Editing a minibinder against a PIN family protein

The target is a putative toxin-antitoxin system toxin component of the PIN family, from Thermotogota, possibly a single domain: MKIVVDTNVIISGLLKPRSHPAKILNSILFGEVRTCADSRIIDEYRNVLLRDKFSFPKEDVDSLISYLESTSILVSPPPVPFKIKDPGDMPFIEVAYYLHVPVVTGNVRHFKGLQEIKIFTPTEFLIFCRGYRENLSKQERKPN

The starting design is a 67-residue minibinder: MEISVRELARILEEIAQSSDVTDEERDYVESALIWLRIFLKHAGGRISKSTLERAREIAKEILERRQ

Folding the sequences together gives this model.
């Protein structure tokens, strides 16, 4: 399962340990979910996670960023052929559109009206993942 | 005696699955576990001393309470 992850999902996952964002982050760490990114996205993760208000030690953030850099599908997507309302969303939309993967975000309102890419909340994505894994299990366990 | 990060993560995983920990204790455990998991994914990974010390403290406090 491949996704583009909004920065707020990572932040929420680190700050709210039993939340749906936290389950997604753990799924990434267990290799069940693979992230897709470009350099702009990785730079945003680093810059936001290092903000003083979160109080994450720099060593810990560096380790998370290094892990994401080493395990993500990294691309250099072209501009999309449609208008983007918020320039800050542009890297996430461009990577997701280019790779045909969904964006997972707690702030779906930023992406409202985009028909060109699939948008999940963390909750919607976890429900989708459960259904996906259940279908694979039925195919593998099919008696005949 | 100092335990490895891998052993500490195993201990915290067991605590997180226990039926006798509170929701608050489970939150502390899970917040520490995510950073240990990140550290363990890197062959030369780093974890800050403060985060590692907090993880050890959480394990110690919960295990002592359960006795």
């Amino acid at each position: 399962m491949k996704i583009v992850v909004d920065t707020n999902v990572i932040i929420s996952g680190l700050l709210k340990p039993r939340s749906h964002p936290a389950k997604i982050l753990n799924s990434i760490l267990f290799g069940e979910v693979r992230t897709c990114a470009d350099s702009r996205i990785i730079d945003e993760y680093r810059n936001v996670l290092l903000r003083d208000k979160f109080s994450f030690p720099k060593e810990d953030v560096d380790s998370l960023i290094s892990y994401l850099e080493s395990t993500s599908i990294l691309v250099s997507p072209p501009p999309v052929p449609f208008k983007i309302k918020d320039p800050g969303d542009m890297p996430f939309i461009e990577v997701a559109y280019y790779l045909h993967v969904p964006v997972v975000t707690g702030n779906v309102r930023h992406f409202k009206g985009l028909q060109e890419i699939k948008i999940f909340t963390p909750t919607e994505f976890l429900i989708f993942c459960r259904g996906y894994r259940e279908n694979l299990s039925k195919q593998e366990r099919k008696p005949n | 005696m100092e335990i490895s990060v891998r052993e500490l993560a195993r201990i915290l995983e067991e605590i997180a699955q226990s039926s006798d920990v509170t929701d608050e204790e489970r939150d502390y455990v899970e917040s520490a576990l995510i950073w240990l998991r990140i550290f363990l994914k890197h062959a030369g990974g780093r974890i800050s001393k403060s985060t590692l010390e907090r993880a050890r403290e959480i394990a110690k406090e919960i295990l002592e309470r359960r006795q």

The site runs from the target's Pro17 and Arg18, across a hydrophobic patch that includes Leu14, Leu29, Phe56 and Leu64, to the acidic Glu59 and Asp60. The binder meets it mainly with helix 2 and the following loop. Every structure and binding effect here is computed, not measured. Each mutant is built from the current lead, initially the starting design, and compared with it.

1. Q: What happens with serine 31 to glycine and glycine 45 to alanine? A: The mutant comes out ahead in the prediction and becomes the current lead, carrying both edits forward. In helix 2, Ser31 rests against the target's Pro17, which glycine only grazes, while Ala45 in the loop adds a faint contact with the target's Ser63. The binder's His42 shifts its hydrogen bond from the target's Ser63 backbone to Ser66, and some packing is lost elsewhere. These contacts do not clearly explain the gain.

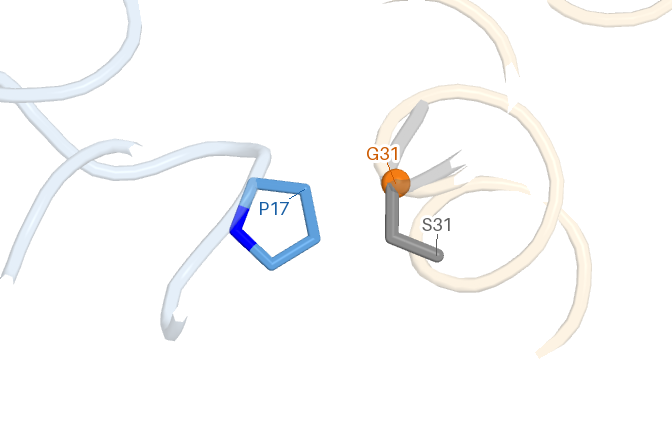
Serine 31 to glycine beside Pro17, with the old side chain gray, the new one orange and target residues blue. The close-ups each come from a single predicted structure, whose polar contacts are dashed; only those that persist from model to model count as bonds in the text.

2. Q: How do lysine 41 to methionine and serine 50 to arginine fare? A: The prediction is about level, so the current lead stays. Methionine in helix 2 cannot make lysine's hydrogen bond to the target's Leu29 backbone, and only brushes Leu29 and Tyr67. Arg50, in helix 3, bonds to the target's Ser55 backbone and packs against Pro57, perhaps compensating.

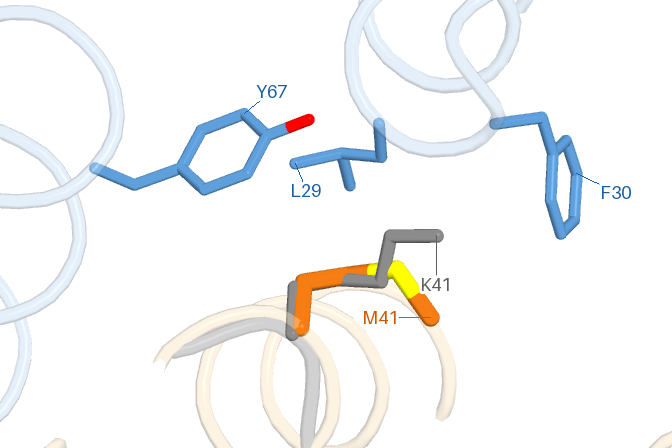
Lysine 41 to methionine, with the target's Leu29, Phe30 and Tyr67.

3. Q: What about tryptophan 35 to glycine with arginine 46 to lysine? A: This is a large predicted loss, with no reliable binding pose. Trp35 in helix 2 covers the target's Leu14, Phe56 and Asp60, and Arg46 in the loop forms a salt bridge with the target's Glu59. Lysine keeps the charge, whereas glycine removes the whole ring, the likelier source of trouble.

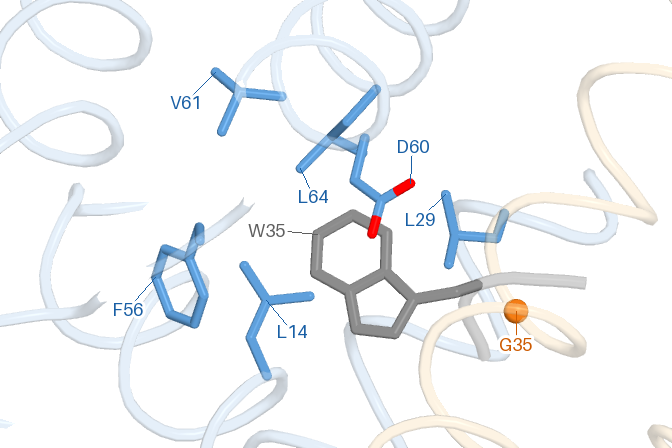
Tryptophan 35 to glycine, with target residues including Leu14, Phe56 and Asp60.

4. Q: And glutamate 30 to histidine, isoleucine 38 to valine and arginine 46 to lysine? A: Predicted binding hardly moves, and none is kept. In helix 2, His30 still lies against the target's Pro17 and Arg18, and the smaller Val38 still reaches Leu29, Ser63 and Leu64. Lys46 loses the bridge to the target's Glu59 but keeps a backbone hydrogen bond to Ser63. Its tolerance here points toward the missing tryptophan in mutant 3.

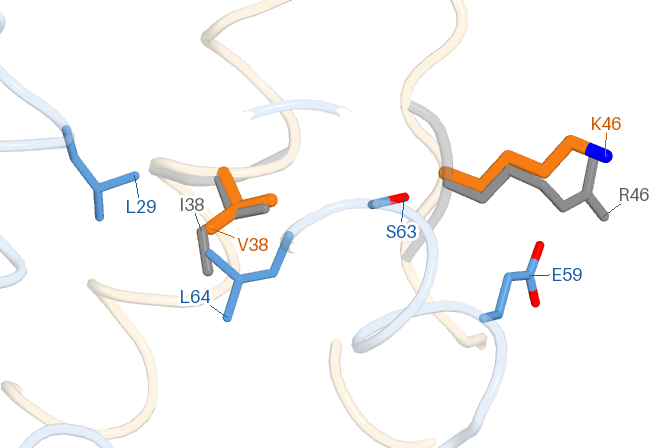
Isoleucine 38 to valine and arginine 46 to lysine, with the target's Leu29, Glu59, Ser63 and Leu64.

5. Q: What follows from isoleucine 34 to aspartate, lysine 41 to methionine and threonine 51 to lysine? A: The mutant falls far behind in the prediction and cannot be placed with confidence. Aspartate puts a charge where Ile34, in helix 2, meets the target's greasy Leu14 and Leu25. Lysine replaces the helix 3 threonine that hydrogen-bonds to the target's Asp60. Either could be costly, while Met41 was tolerated in mutant 2.

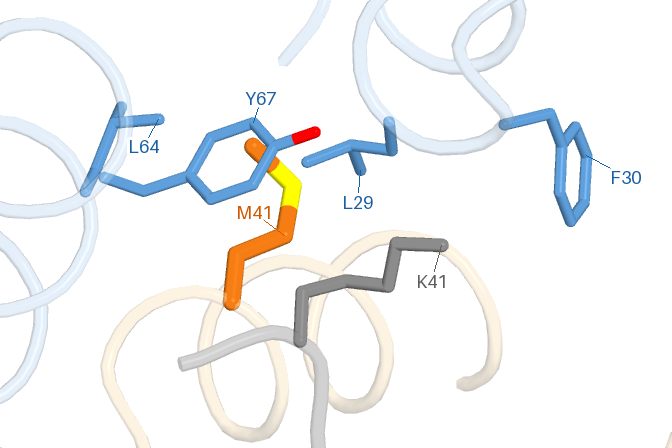
Lysine 41 to methionine, laid onto the earlier design's pose, with the target's Leu29, Phe30, Leu64 and Tyr67.

6. Q: Where do arginine 26 to tyrosine and serine 48 to arginine leave the design? A: They leave it far behind in the prediction, without a dependable pose. Tyrosine removes a positive charge in helix 2 beside the target's Arg18, but adds a bulky ring. The loop's small Ser48 fits against the target's Pro57 and hydrogen-bonds to Asp60 through both backbone and side chain. Arginine may be too large there, though neither edit is tested alone.

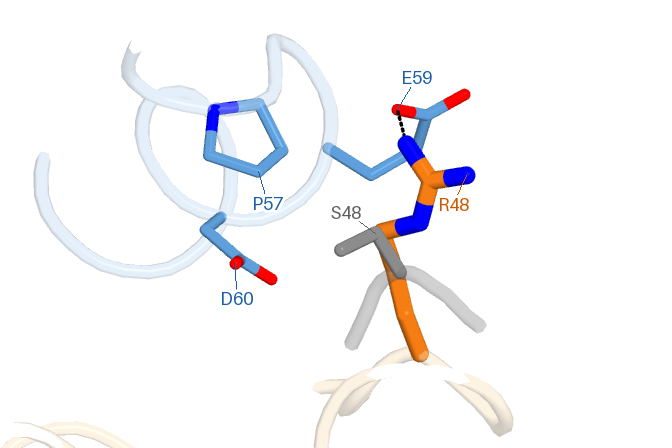
Serine 48 to arginine, with the target's Pro57, Glu59 and Asp60.

7. Q: What do aspartate 23 to asparagine and histidine 42 to glutamate do? A: They make little predicted difference and are not retained. Asn23, in helix 2, gives up a salt bridge to the target's Arg18 but keeps the packing and backbone hydrogen bond. Glu42 trades histidine's contacts with the target's Ser66 and Tyr67 for a hydrogen bond to Ser70. Both positions seem open to other polar residues.

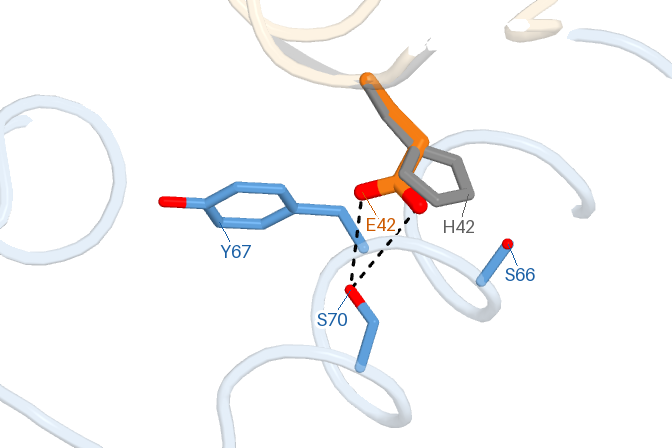
Histidine 42 to glutamate, with the target's Ser66, Tyr67 and Ser70.

8. Q: How does arginine 37 to glutamate work with lysine 41 to arginine? A: A large predicted loss results. Glu37, in helix 2, still touches the target's Phe30 but lacks arginine's hydrogen bond to Asn26. Arg41 keeps the bond to the target's Leu29 backbone while moving from Tyr67 to Phe30. The charge reversal at 37 is the more plausible cause.

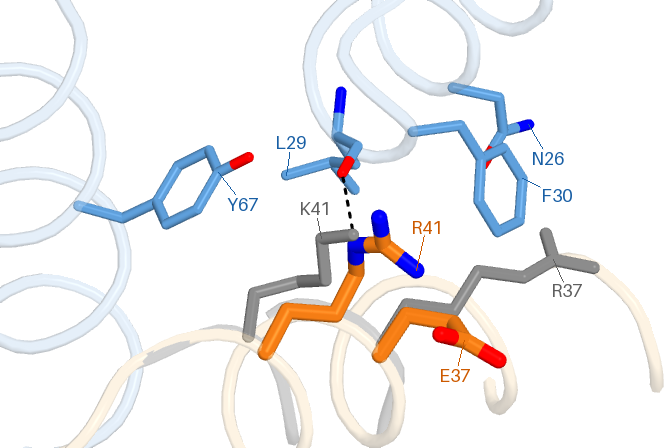
Arginine 37 to glutamate and lysine 41 to arginine, with the target's Asn26, Leu29, Phe30 and Tyr67.

9. Q: What comes of arginine 26 to lysine, aspartate 27 to lysine and isoleucine 47 to leucine? A: The mutant comes out far behind in the prediction. Lys27, in helix 2, replaces a salt bridge to the target's Arg18 with a like charge. Lys26 scarcely reaches that arginine, and the binder's Asp23 loses its hold on it. Leu47 in the loop, like isoleucine, only skims the target's Glu59 and Asp60. Repulsion at Arg18 is a reasonable reading.

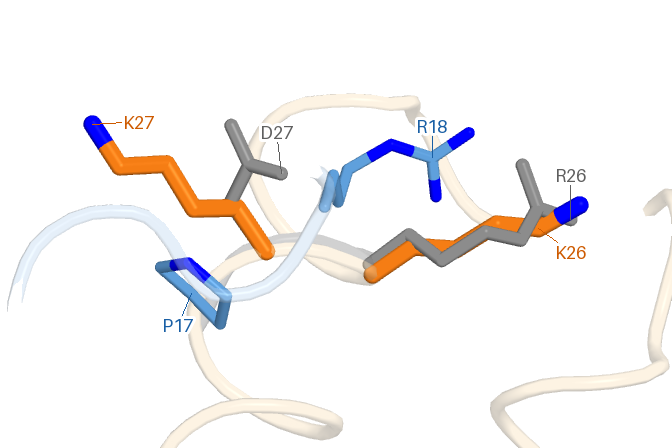
Arginine 26 and aspartate 27 to lysine, with the target's Pro17 and Arg18.

10. Q: What about glutamate 30 to lysine plus isoleucine 47 to valine? A: The predicted loss is large, and no convincing pose emerges. Glu30 lies against the target's Pro17 and Arg18. Since histidine was tolerated there, lysine's positive charge may matter more than the missing acid. Val47 changes a residue with little target contact, but could disturb the binder's loop.

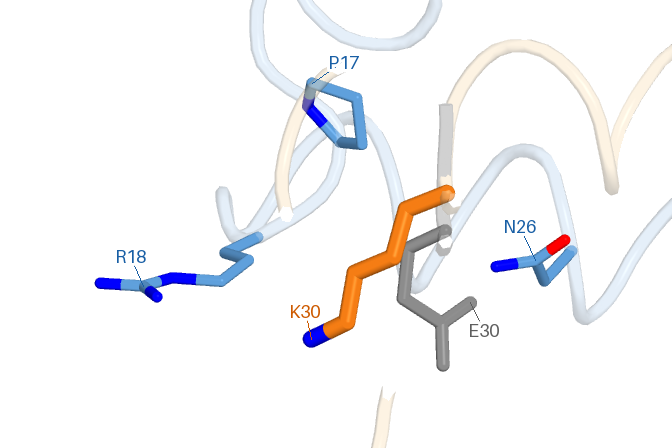
Glutamate 30 to lysine, with the target's Pro17, Arg18 and Asn26.

11. Q: What happens with arginine 26 to lysine, isoleucine 38 to valine and lysine 41 to methionine? A: This is a predicted gain, and all three edits enter the current lead. Lys26 stays against the target's Arg18, apparently with less close approach of like charges. Val38 preserves isoleucine's contacts, and Met41 packs on the target's Tyr67 without lysine's hydrogen bond. The binder's Trp35 now also reaches the target's Leu64, as in mutant 4, perhaps because valine leaves room. Each edit has appeared before without a gain, so none earns sole credit.

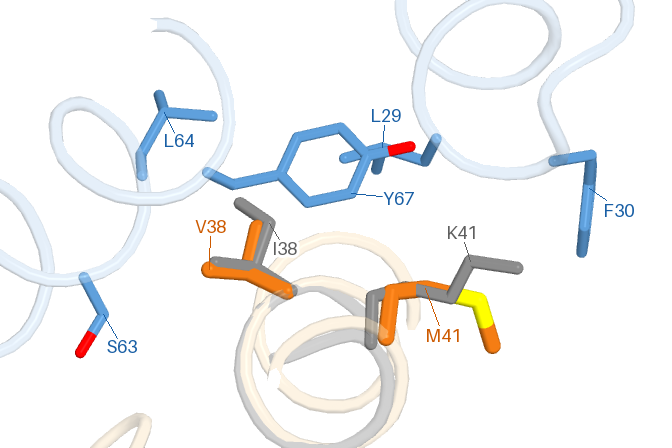
Isoleucine 38 to valine and lysine 41 to methionine, with target residues including Leu29, Leu64 and Tyr67.

12. Q: How do tryptophan 35 to proline, serine 50 to arginine and glutamate 64 to lysine fare? A: They put the mutant far behind in the prediction. Proline abandons the target's Leu14, Phe56 and Leu64, barely meets Asp60, and may distort helix 2. Arg50 again bonds to the target's Ser55 backbone, while the binder's position 64, in helix 3, makes no lasting contact either way.

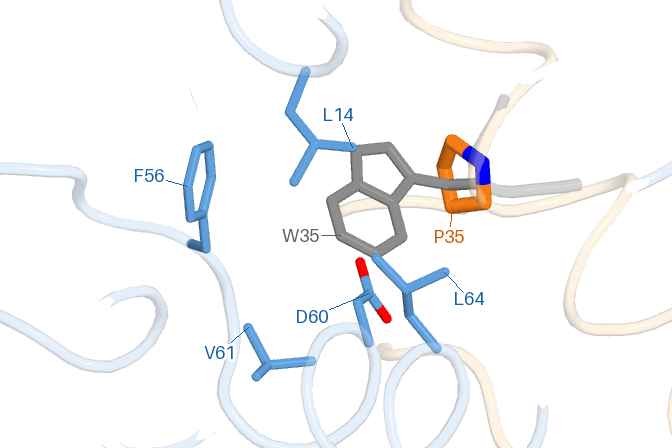
Tryptophan 35 to proline, with target residues including Leu14, Phe56 and Leu64.

13. Q: And tryptophan 35 to proline with just serine 50 to arginine? A: The predicted loss is again large, so it does not require the edit at 64. Pro35 leaves the same hydrophobic contacts unmade, and Arg50 only grazes the target's Ser55 and Pro57. With Arg50 tolerated in mutant 2, proline is the main suspect.

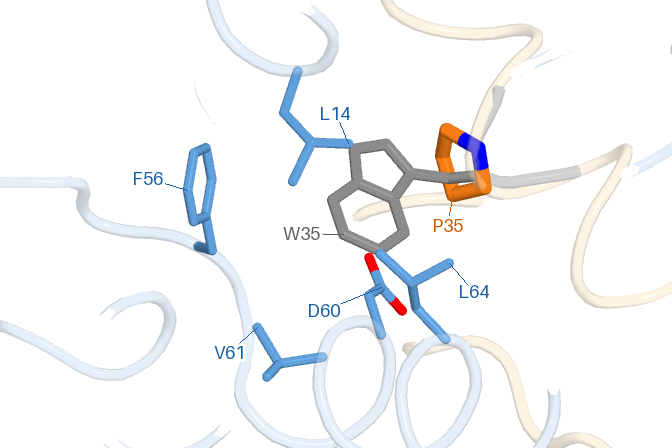
Tryptophan 35 to proline, with the target's Leu14, Phe56, Asp60, Val61 and Leu64.

14. Q: What do glutamate 30 to histidine and arginine 46 to lysine do to the current lead? A: The prediction is essentially unchanged, and the lead stands. His30 keeps the contacts with the target's Pro17 and Arg18. Lys46 retains packing on the target's Glu59 and the backbone bond to Ser63, so the lost salt bridge again looks dispensable.

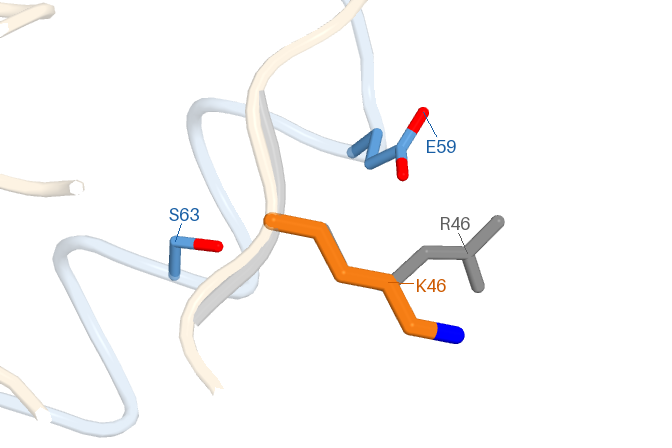
Arginine 46 to lysine, with the target's Glu59 and Ser63.

15. Q: What about isoleucine 11 to leucine, tryptophan 35 to proline and arginine 46 to lysine? A: The mutant comes out behind in the prediction. Position 11, in helix 1, has no steady contact with the target. Pro35 again loses the tryptophan's packing, and Lys46 lets go of the target's Glu59. The contacts do not explain why this loss is milder than in the other proline mutants.

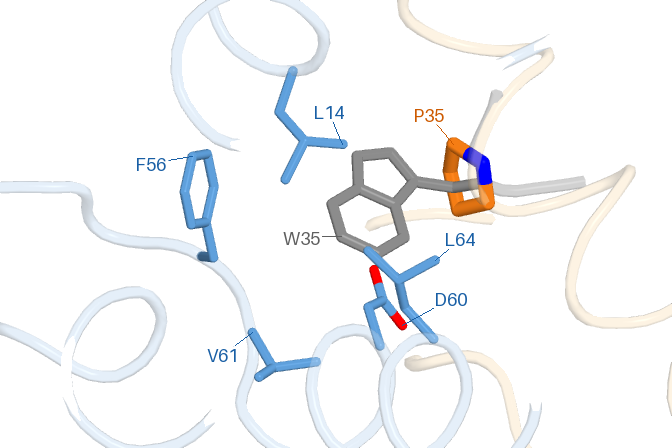
Tryptophan 35 to proline, with target residues including Leu14, Asp60 and Leu64.

16. Q: What follows from isoleucine 34 to leucine, alanine 45 to isoleucine and isoleucine 47 to valine? A: They bring a large predicted loss and no trustworthy pose. In the current lead, Ile34 packs against the target's Pro17, while Ala45 and Ile47 have only glancing contacts. Leucine's different branching may fit poorly, or the loop may not tolerate its edits. The causes cannot be separated.

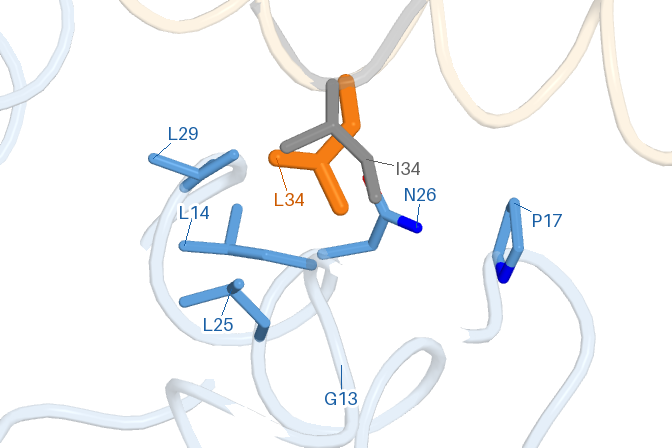
Isoleucine 34 to leucine, with target residues including Leu14, Pro17 and Leu25.

The best design overall is mutant 11, which comes out ahead of the start with a confidently predicted interface. It carries Lys26, Gly31, Val38, Met41 and Ala45: MEISVRELARILEEIAQSSDVTDEEKDYVEGALIWLRVFLMHAGARISKSTLERAREIAKEILERRQ

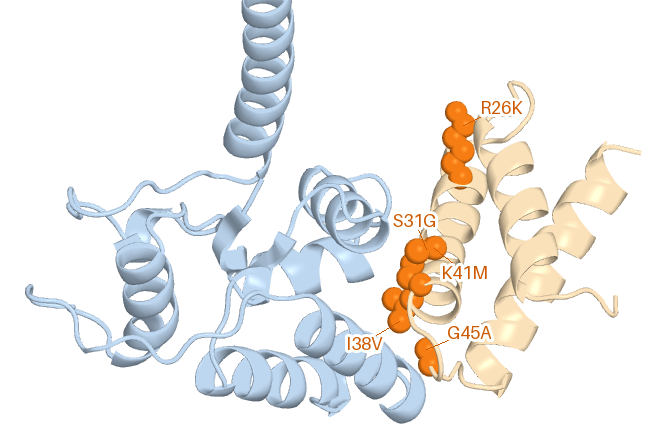
The final complex, with the target pale blue, the binder pale orange and side chains that differ from the start as orange spheres.

The predictions favor a hydrophobic center on helix 2. The clearest case is the large aromatic Trp35 over the target's Leu14, Phe56 and Leu64, since every mutant with glycine or proline there falls behind. Around it, the binder does well with isoleucine at 34, valine at 38 and methionine at 41.

At the polar edges, the predictions favor the binder's Asp27 facing the target's Arg18, Arg37 bonding to the target's Asn26, and the small hydroxyl-bearing Ser48 and Thr51 holding the target's Asp60. Binder positions 23, 42 and 46 accept the polar alternatives tried, and 30 accepts histidine.

They argue against lysine at binder positions 27 or 30, acids at 34 or 37, and long basic residues at 48 or 51. Replacing Ile47 also accompanies a large predicted loss each time. These warnings all come from combined edits, so they mark likely risks rather than isolated causes.